The starting design is a nanobody (VHH) that rests all three of its CDR loops against a DUF4258 domain-containing protein from Frankiaceae. The structures and outcomes described here are all computed predictions, with no binding measurements behind them.

Target sequence: MHGGDGHYRPVSRPYVQRFSYRYTEHVFDKLQIIDIALGEFERLLGSGQVIEEAPGGLFVAKELVLVVEWLRPLHVVVAVDESRRQETLVTVYEPYPTEWSDGFRRRR

Starting nanobody: EVQLQASGGGLVQAGGSLRLSCAASRSLFDFERSGWYRQAPGKQRELVASITVMGNERYPDSVKGRFAISRDNAENTVYLQMNSLKPEDTAVYYCNTKDLSGGDFWGQGTQVTVSS

Co-folded model of the target and the binder:
Amino acid sequence: MHGGDGHYRPVSRPYVQRFSYRYTEHVFDKLQIIDIALGEFERLLGSGQVIEEAPGGLFVAKELVLVVEWLRPLHVVVAVDESRRQETLVTVYEPYPTEWSDGFRRRR
Amino acid sequence: EVQLQASGGGLVQAGGSLRLSCAASRSLFDFERSGWYRQAPGKQRELVASITVMGNERYPDSVKGRFAISRDNAENTVYLQMNSLKPEDTAVYYCNTKDLSGGDFWGQGTQVTVSS
């Protein structure tokens, strides 16, 4: 173990919400910029695809979730805390095409 | 507009350690990638370390195992811990971010000089 969660893996699996969401102020700001209602966002996130994961060595793992059913593709970073039984929505953004390939699934 | 303020450079003996800081004017979660580059006189700027929004780190072989990138999201600051420094690490070090809309932003350089 090298003292961090520097390991990530490209994956391909359905996103599944396991615990209640916790929103940060940052994510609310991003949702306003993207102009998506919270209820619609949660519905669309529920149909997302996990494209990267960084398994935690302790209680928190991170998932990068691709959402394609919005007007534009979205990436959502989710931190899953099993010990607190919560999922924190860390950030949401429209992925930048020059940094992503394969329909925004693979880093270039 | 993103402002990046790099600091922490200086003169250090070979084998020593140094920690660079890069304070951003916005949340680090606005950036797909943050990193450090360096440029020695007469050489091209080269990547030293990068970290993605997911926390994935990348290093060239020349510094792997000696340098470590990290971030403090509450303080919007990216760090570079440099250990086992060599005279070949002497360069101006620049922090860089690539935001989620394609913008590429650079801080002022900070000089690192490693004496033999």

Residues are numbered sequentially along each chain, not by an antibody scheme. In the binder's CDR1, Phe29 lies against target His26 and Val90, while Asp30, Glu32 and Arg33 form salt bridges with target Lys30, Arg107 and Glu99, respectively. CDR2 sets Met54 into the target's strands. In CDR3, Lys98 pairs with target Glu99 and Leu100 meets target Tyr93.

Each variant is made from and compared with the template, the best design so far, which is initially this nanobody. All mutations are in the binder.

## Variant 1

Phe29 contacts target His26 and Val90 and has a backbone hydrogen bond to Thr91. What does adding a hydroxyl through F29Y do?

Prediction: The ranking is about the same, so the template stays. Tyr29 keeps the side-chain contacts but loses the hydrogen bond, while binder Ser101 gains a backbone hydrogen bond to target Tyr96. These changes may offset each other.

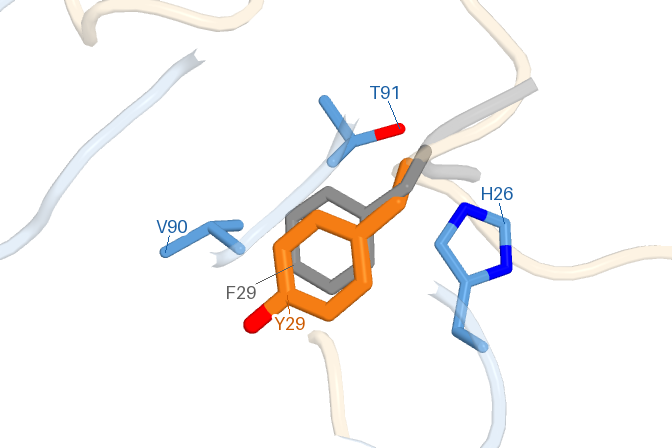
F29Y, with the old side chain in gray, the new one in orange, and target His26, Val90 and Thr91 in blue. The close-ups each come from a single predicted structure, whose polar contacts are dashed; the text goes by what most predictions agree on, which may be fewer bonds.

## Variant 2

Phe29 rests on target His26 and Val90, and Glu32 pairs with target Arg107 near Glu99. How does F29I+E32K fare?

Prediction: It ranks far worse, with no reliable placement on the target. Putting a positive charge beside Arg107 is a plausible cause, though the branched isoleucine could also contribute.

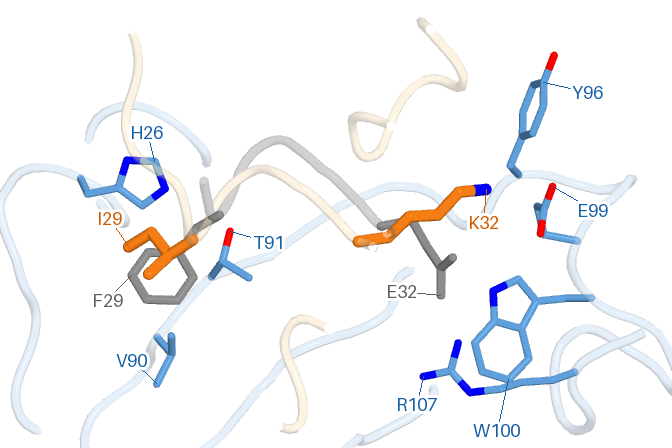
F29I+E32K with target residues including His26, Val90, Glu99 and Arg107.

## Variant 3

Ser27 only grazes target His26. Does removing its side chain with S27G matter?

Prediction: The modelled interaction is essentially unchanged, and the mutation is not kept. Gly27 makes no consistent target contact, suggesting that the serine contributes little.

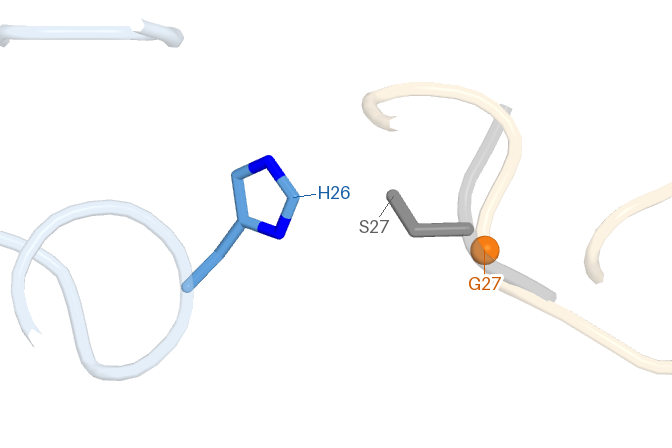
S27G beside target His26.

## Variant 4

Val53 sits against target Val77. What comes of the extra carbon in V53I?

Prediction: The variant ranks level with the template, which stays. Ile53 lightly brushes target Lys62, Val77, Thr91, Tyr93 and Arg107, so the added bulk apparently finds no snugger fit here.

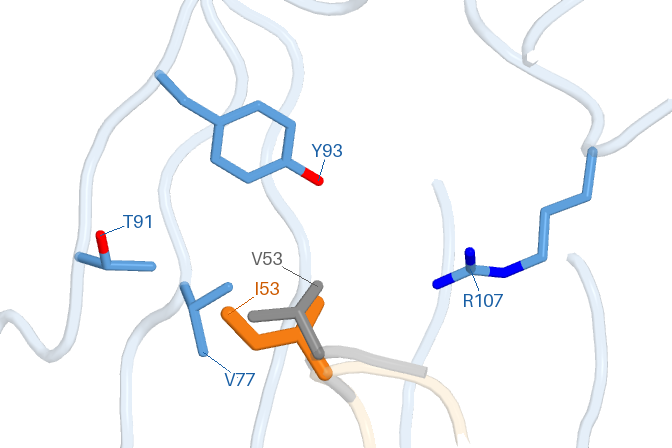
V53I among target Val77, Thr91, Tyr93 and Arg107.

## Variant 5

Thr52 leans on target Arg107. What happens when T52V swaps its hydroxyl for a methyl group?

Prediction: A large predicted loss follows, and the binding position becomes uncertain. Since the two side chains have similar shapes, the hydroxyl may matter in this template, although the contacts do not show why.

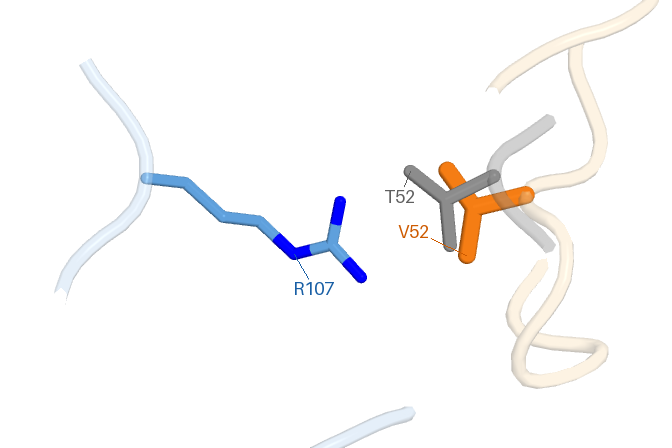
T52V next to target Arg107.

## Variant 6

Arg33 pairs with target Glu99 but lies near the like-charged Arg107. Binder Met54 nestles among target Glu52, Glu53, Lys62, Glu63, Leu64 and Val77. Where does R33G+M54L rank?

Prediction: It ranks far worse and has no dependable bound arrangement. Branched leucine may fit poorly where flexible methionine lies, or glycine may loosen CDR1 as it removes the salt bridge. The two effects cannot be separated.

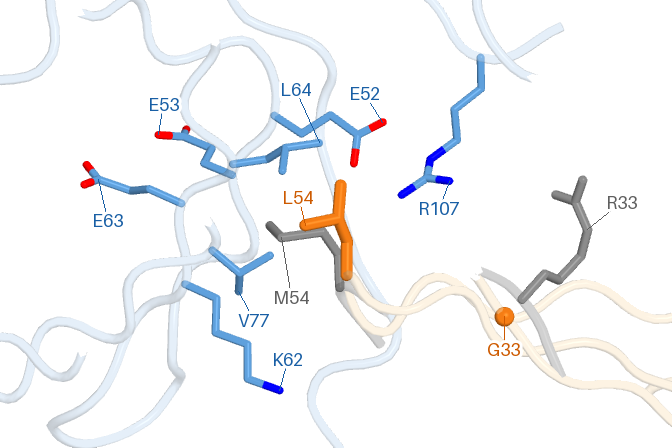
R33G+M54L overlaid on the template's pose, with target residues including Lys62, Leu64, Val77 and Arg107.

## Variant 7

Met54 spans the target's strands around Leu64 and Val77, while Leu100 touches target Tyr93. What is the effect of M54N+L100Y?

Prediction: The pair is predicted to impair binding severely, leaving no trustworthy contacts to inspect. Short, polar asparagine probably cannot reproduce methionine's broad packing, but the tyrosine may share the blame.

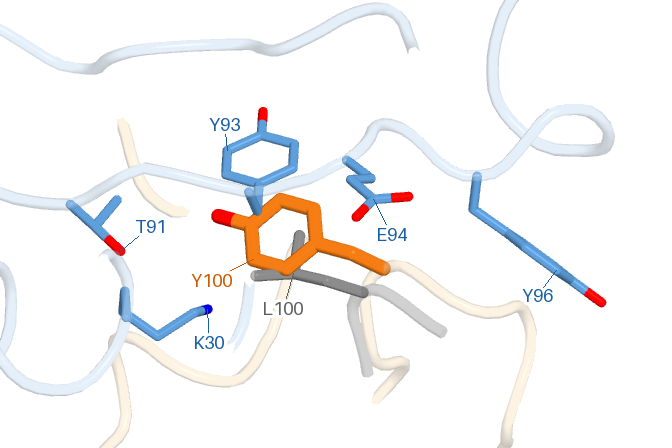
L100Y overlaid on the template's pose, near target Lys30, Thr91, Tyr93, Glu94 and Tyr96.

## Variant 8

Thr52 offers target Arg107 a short, polar side chain. How does the longer, nonpolar one of T52M compare?

Prediction: It underperforms in silico, and its placement is unclear. Losing the hydroxyl may again be costly in this template, though that remains an inference.

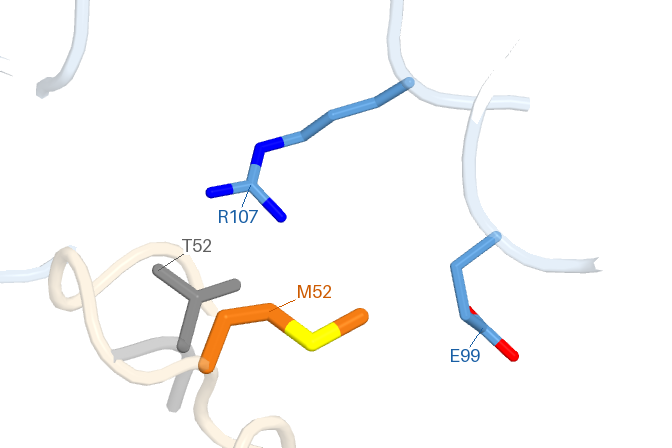
T52M with target Glu99 and Arg107.

## Variant 9

Asp30 forms a salt bridge with target Lys30, and Leu100 meets target Tyr93. What does enlarging both through D30E+L100W do?

Prediction: The modelled interaction gets weaker, with no well-defined docking position. Glutamate might misplace the charge, or tryptophan might be too bulky; neither is tested alone.

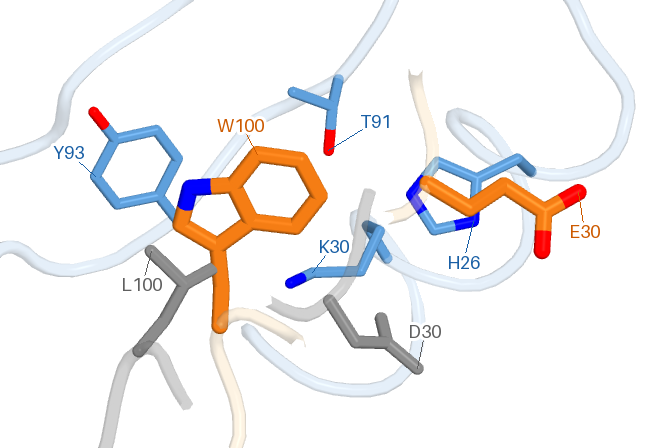
D30E+L100W with target His26, Lys30, Thr91 and Tyr93.

## Variant 10

Phe29 contacts target His26, Val90 and Thr91, whereas Arg58 has no regular partner on the target. How does F29L+R58N fare?

Prediction: It outperforms the template in silico and takes its place. Leu29 retains the His26 and Val90 contacts without the backbone bond to Thr91, Asn58 reaches target His2, and binder Val53 eases away from target Val77. An aromatic ring seems unnecessary at position 29, but either mutation could account for the gain.

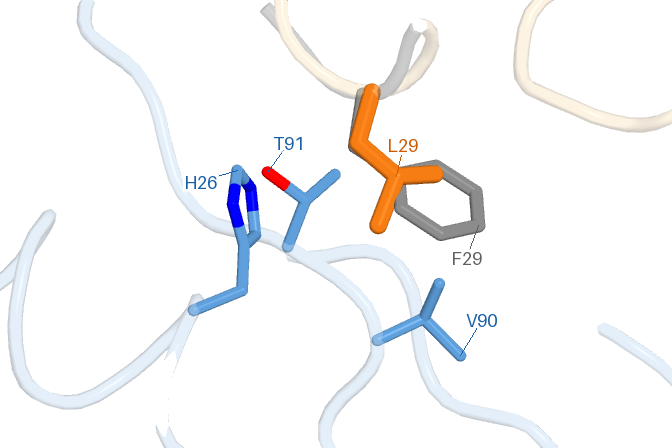
F29L against target His26, Val90 and Thr91.

## Variant 11

Val53 now only skims target Val77 and its surroundings, and Leu100 still rests on target Tyr93. What follows from V53I+L100F?

Prediction: The pair is predicted to improve binding, and both mutations carry forward. Ile53 fits against target Val77 and Thr91 and makes a backbone hydrogen bond to Lys62, while Phe100 meets Tyr93. Fuller nonpolar packing may explain this. V53I alone is neutral in variant 4, but the template differs, so the credit cannot simply go to phenylalanine.

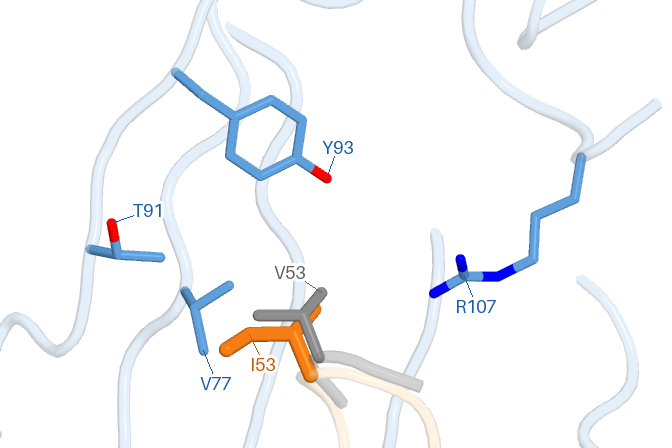
V53I with target Val77, Thr91, Tyr93 and Arg107.

## Variant 12

In this template Asp30 lightly touches target His26 and Lys30, and Lys98 forms a salt bridge with target Glu99. What happens when D30S+K98Y removes both charges?

Prediction: The modelled interaction gets far weaker, and the nanobody cannot be placed with confidence. Lost charge pairing is a likely reason, though neither position is isolated.

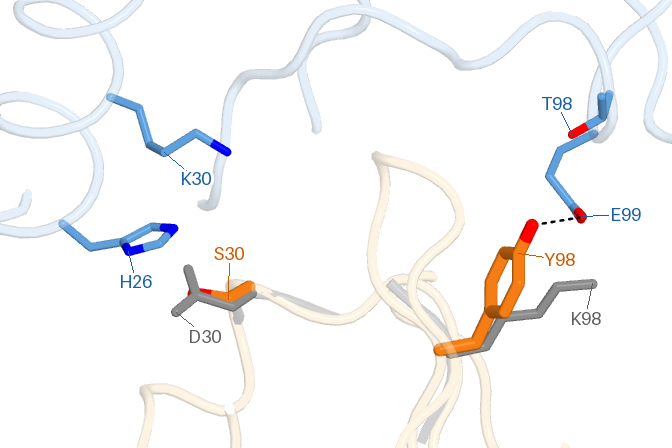
D30S+K98Y with target His26, Lys30, Thr98 and Glu99.

## Variant 13

Glu57 shares a backbone-to-backbone hydrogen bond with target Gly6. Does neutralizing it with E57Q change the ranking?

Prediction: It makes little difference, and the template stays. Gln57 loses that bond and just brushes target His7, so neither the bond nor the charge appears important.

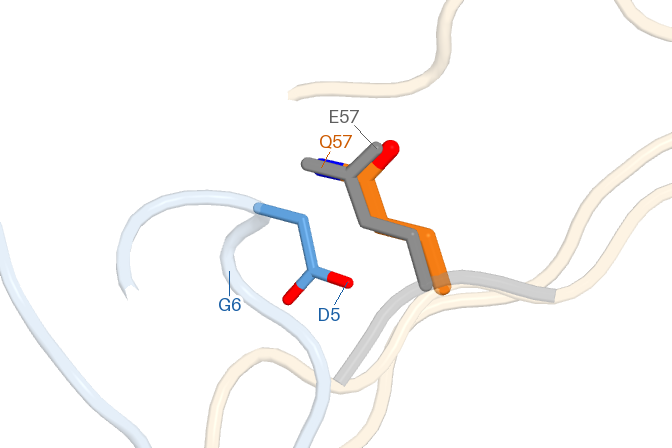
E57Q near target Asp5 and Gly6.

## Variant 14

Thr52 lies against target Arg107, and Phe100 against target Tyr93. Where does T52W+F100L rank?

Prediction: It roughly ties with the template and is not adopted. Trp52 grazes Arg107 and Leu100 keeps the Tyr93 contact, while binder Met54 gains target Ala54 and Ile53 loses target Thr91. Threonine's hydroxyl is evidently not always required. The contacts do not explain why tryptophan is tolerated here when valine and methionine are costly in the starting design.

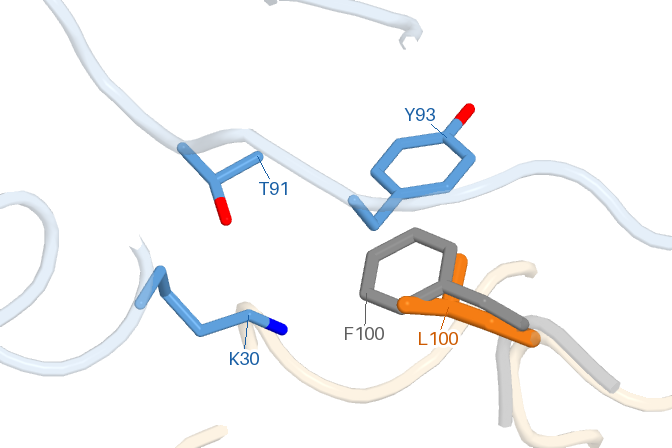
F100L with target Lys30, Thr91 and Tyr93.

## Variant 15

Gly55 has no lasting target contact, and Phe100 sits on target Tyr93. What does G55I+F100I do?

Prediction: The result is a predicted loss. Ile55 skims target Pro55 and Lys62, Ile100 contacts target Tyr93 and Tyr96, and binder Ile53 leaves target Thr91. Replacing glycine may strain the CDR2 turn, although the change at position 100 could also matter.

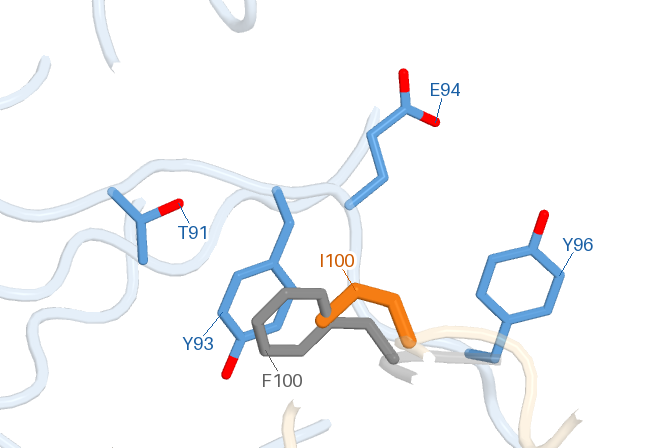
F100I with target Thr91, Tyr93, Glu94 and Tyr96.

## Variant 16

Asn58 has no persistent target contact in the current template. How does the nonpolar replacement N58V fare?

Prediction: The ranking holds about steady, and asparagine stays. Val58 finds no regular partner either, which probably explains the tolerance.

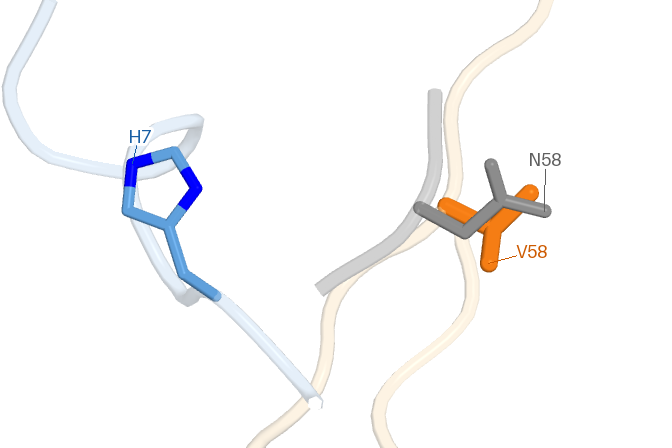
N58V with target His7.

## Variant 17

Arg33 now lies near target Arg107 without its salt bridge to Glu99, and Glu57 bonds through its backbone to target Gly6. What is the effect of R33Q+E57D?

Prediction: Computed binding is about the same, so neither mutation is kept. Gln33 has no stable target contact, and Asp57 only grazes target His7. Relief of charge repulsion may balance the lost bond, or both may be minor.

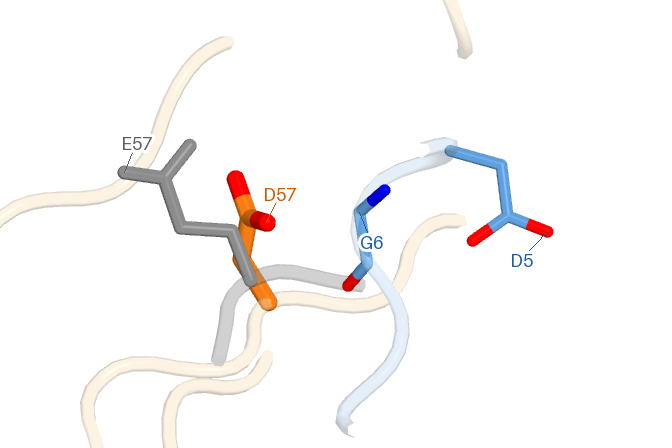
E57D near target Asp5 and Gly6.

## Variant 18

Glu32 forms a salt bridge with target Arg107. What happens when E32D shortens the side chain by one carbon?

Prediction: The variant ranks better and becomes the template. Asp32 keeps the salt bridge, while binder Ile53 loses its contact with target Thr91. The shorter acid may hold its charge in place with less flexibility, though no new contact explains the gain.

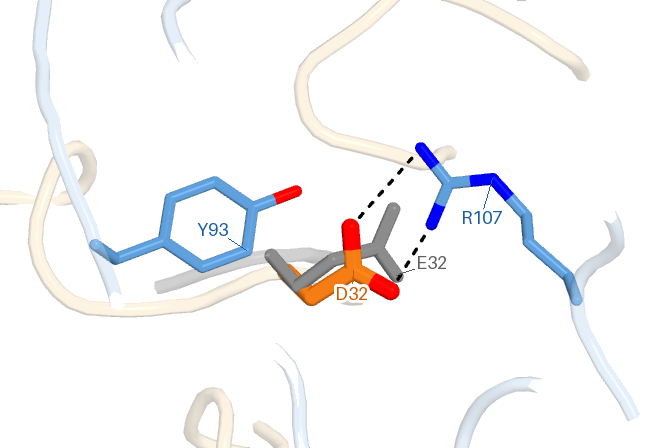
E32D with target Tyr93 and Arg107.

## Variant 19

Phe100 rests against target Tyr93. How does the smaller, more polar ring of F100H compare?

Prediction: The modelled interaction gets stronger, and the mutation is kept. His100 still lies against Tyr93. A polar ring may better suit a site bordering target Glu94, but the contacts alone do not account for the difference.

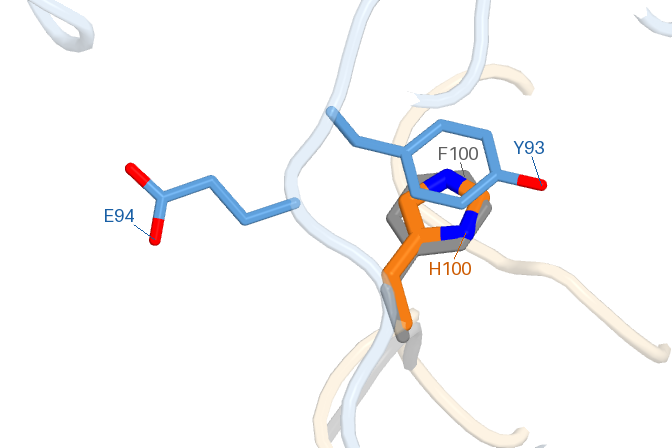
F100H beside target Tyr93 and Glu94.

## The resulting design

The best design overall is variant 19, which carries F29L+E32D+V53I+R58N+L100H relative to the start. It ranks far better than the starting nanobody, and its interface is predicted with confidence.

Final nanobody: EVQLQASGGGLVQAGGSLRLSCAASRSLLDFDRSGWYRQAPGKQRELVASITIMGNENYPDSVKGRFAISRDNAENTVYLQMNSLKPEDTAVYYCNTKDHSGGDFWGQGTQVTVSS

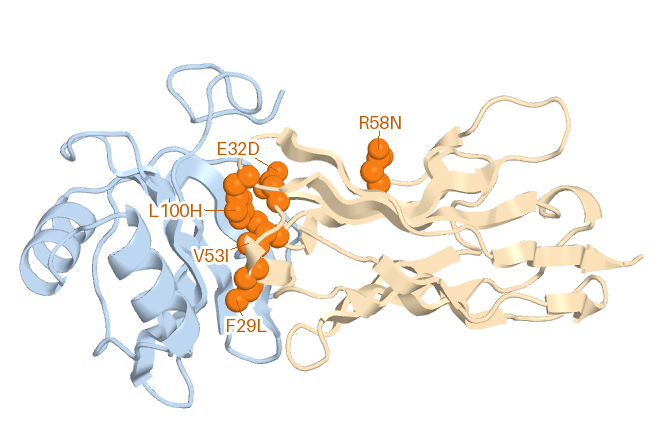
The whole final complex, with the target in pale blue, the binder in pale orange, and side chains that differ from the start as orange spheres.

## What the predictions favor for this target

The predictions favor nonpolar packing supported by matched charges. Binder Met54 makes the broadest contact, across the target's strands around Lys62, Leu64 and Val77, with Ile53 adding a backbone hydrogen bond to Lys62. Binder position 29 suits a hydrophobic side chain such as leucine against target His26 and Val90. At position 100, facing target Tyr93, histidine's compact ring ranks above phenylalanine.

The favored charge pairs join binder Asp30 to target Lys30, binder Asp32 to target Arg107, and binder Lys98 to target Glu99. At position 32, aspartate is preferred to glutamate. Binder positions 27, 57 and 58 tolerate the single mutations tried and seem to carry little of the interface.

The predictions argue against removing or reversing those paired charges, replacing Met54 or Gly55, or putting tyrosine or tryptophan at position 100, although each warning rests on double mutations. The most direct caution concerns binder position 52, beside target Arg107: valine and methionine each bring a predicted loss on their own, and tryptophan is merely tolerated in one combination, so threonine remains the best-supported choice.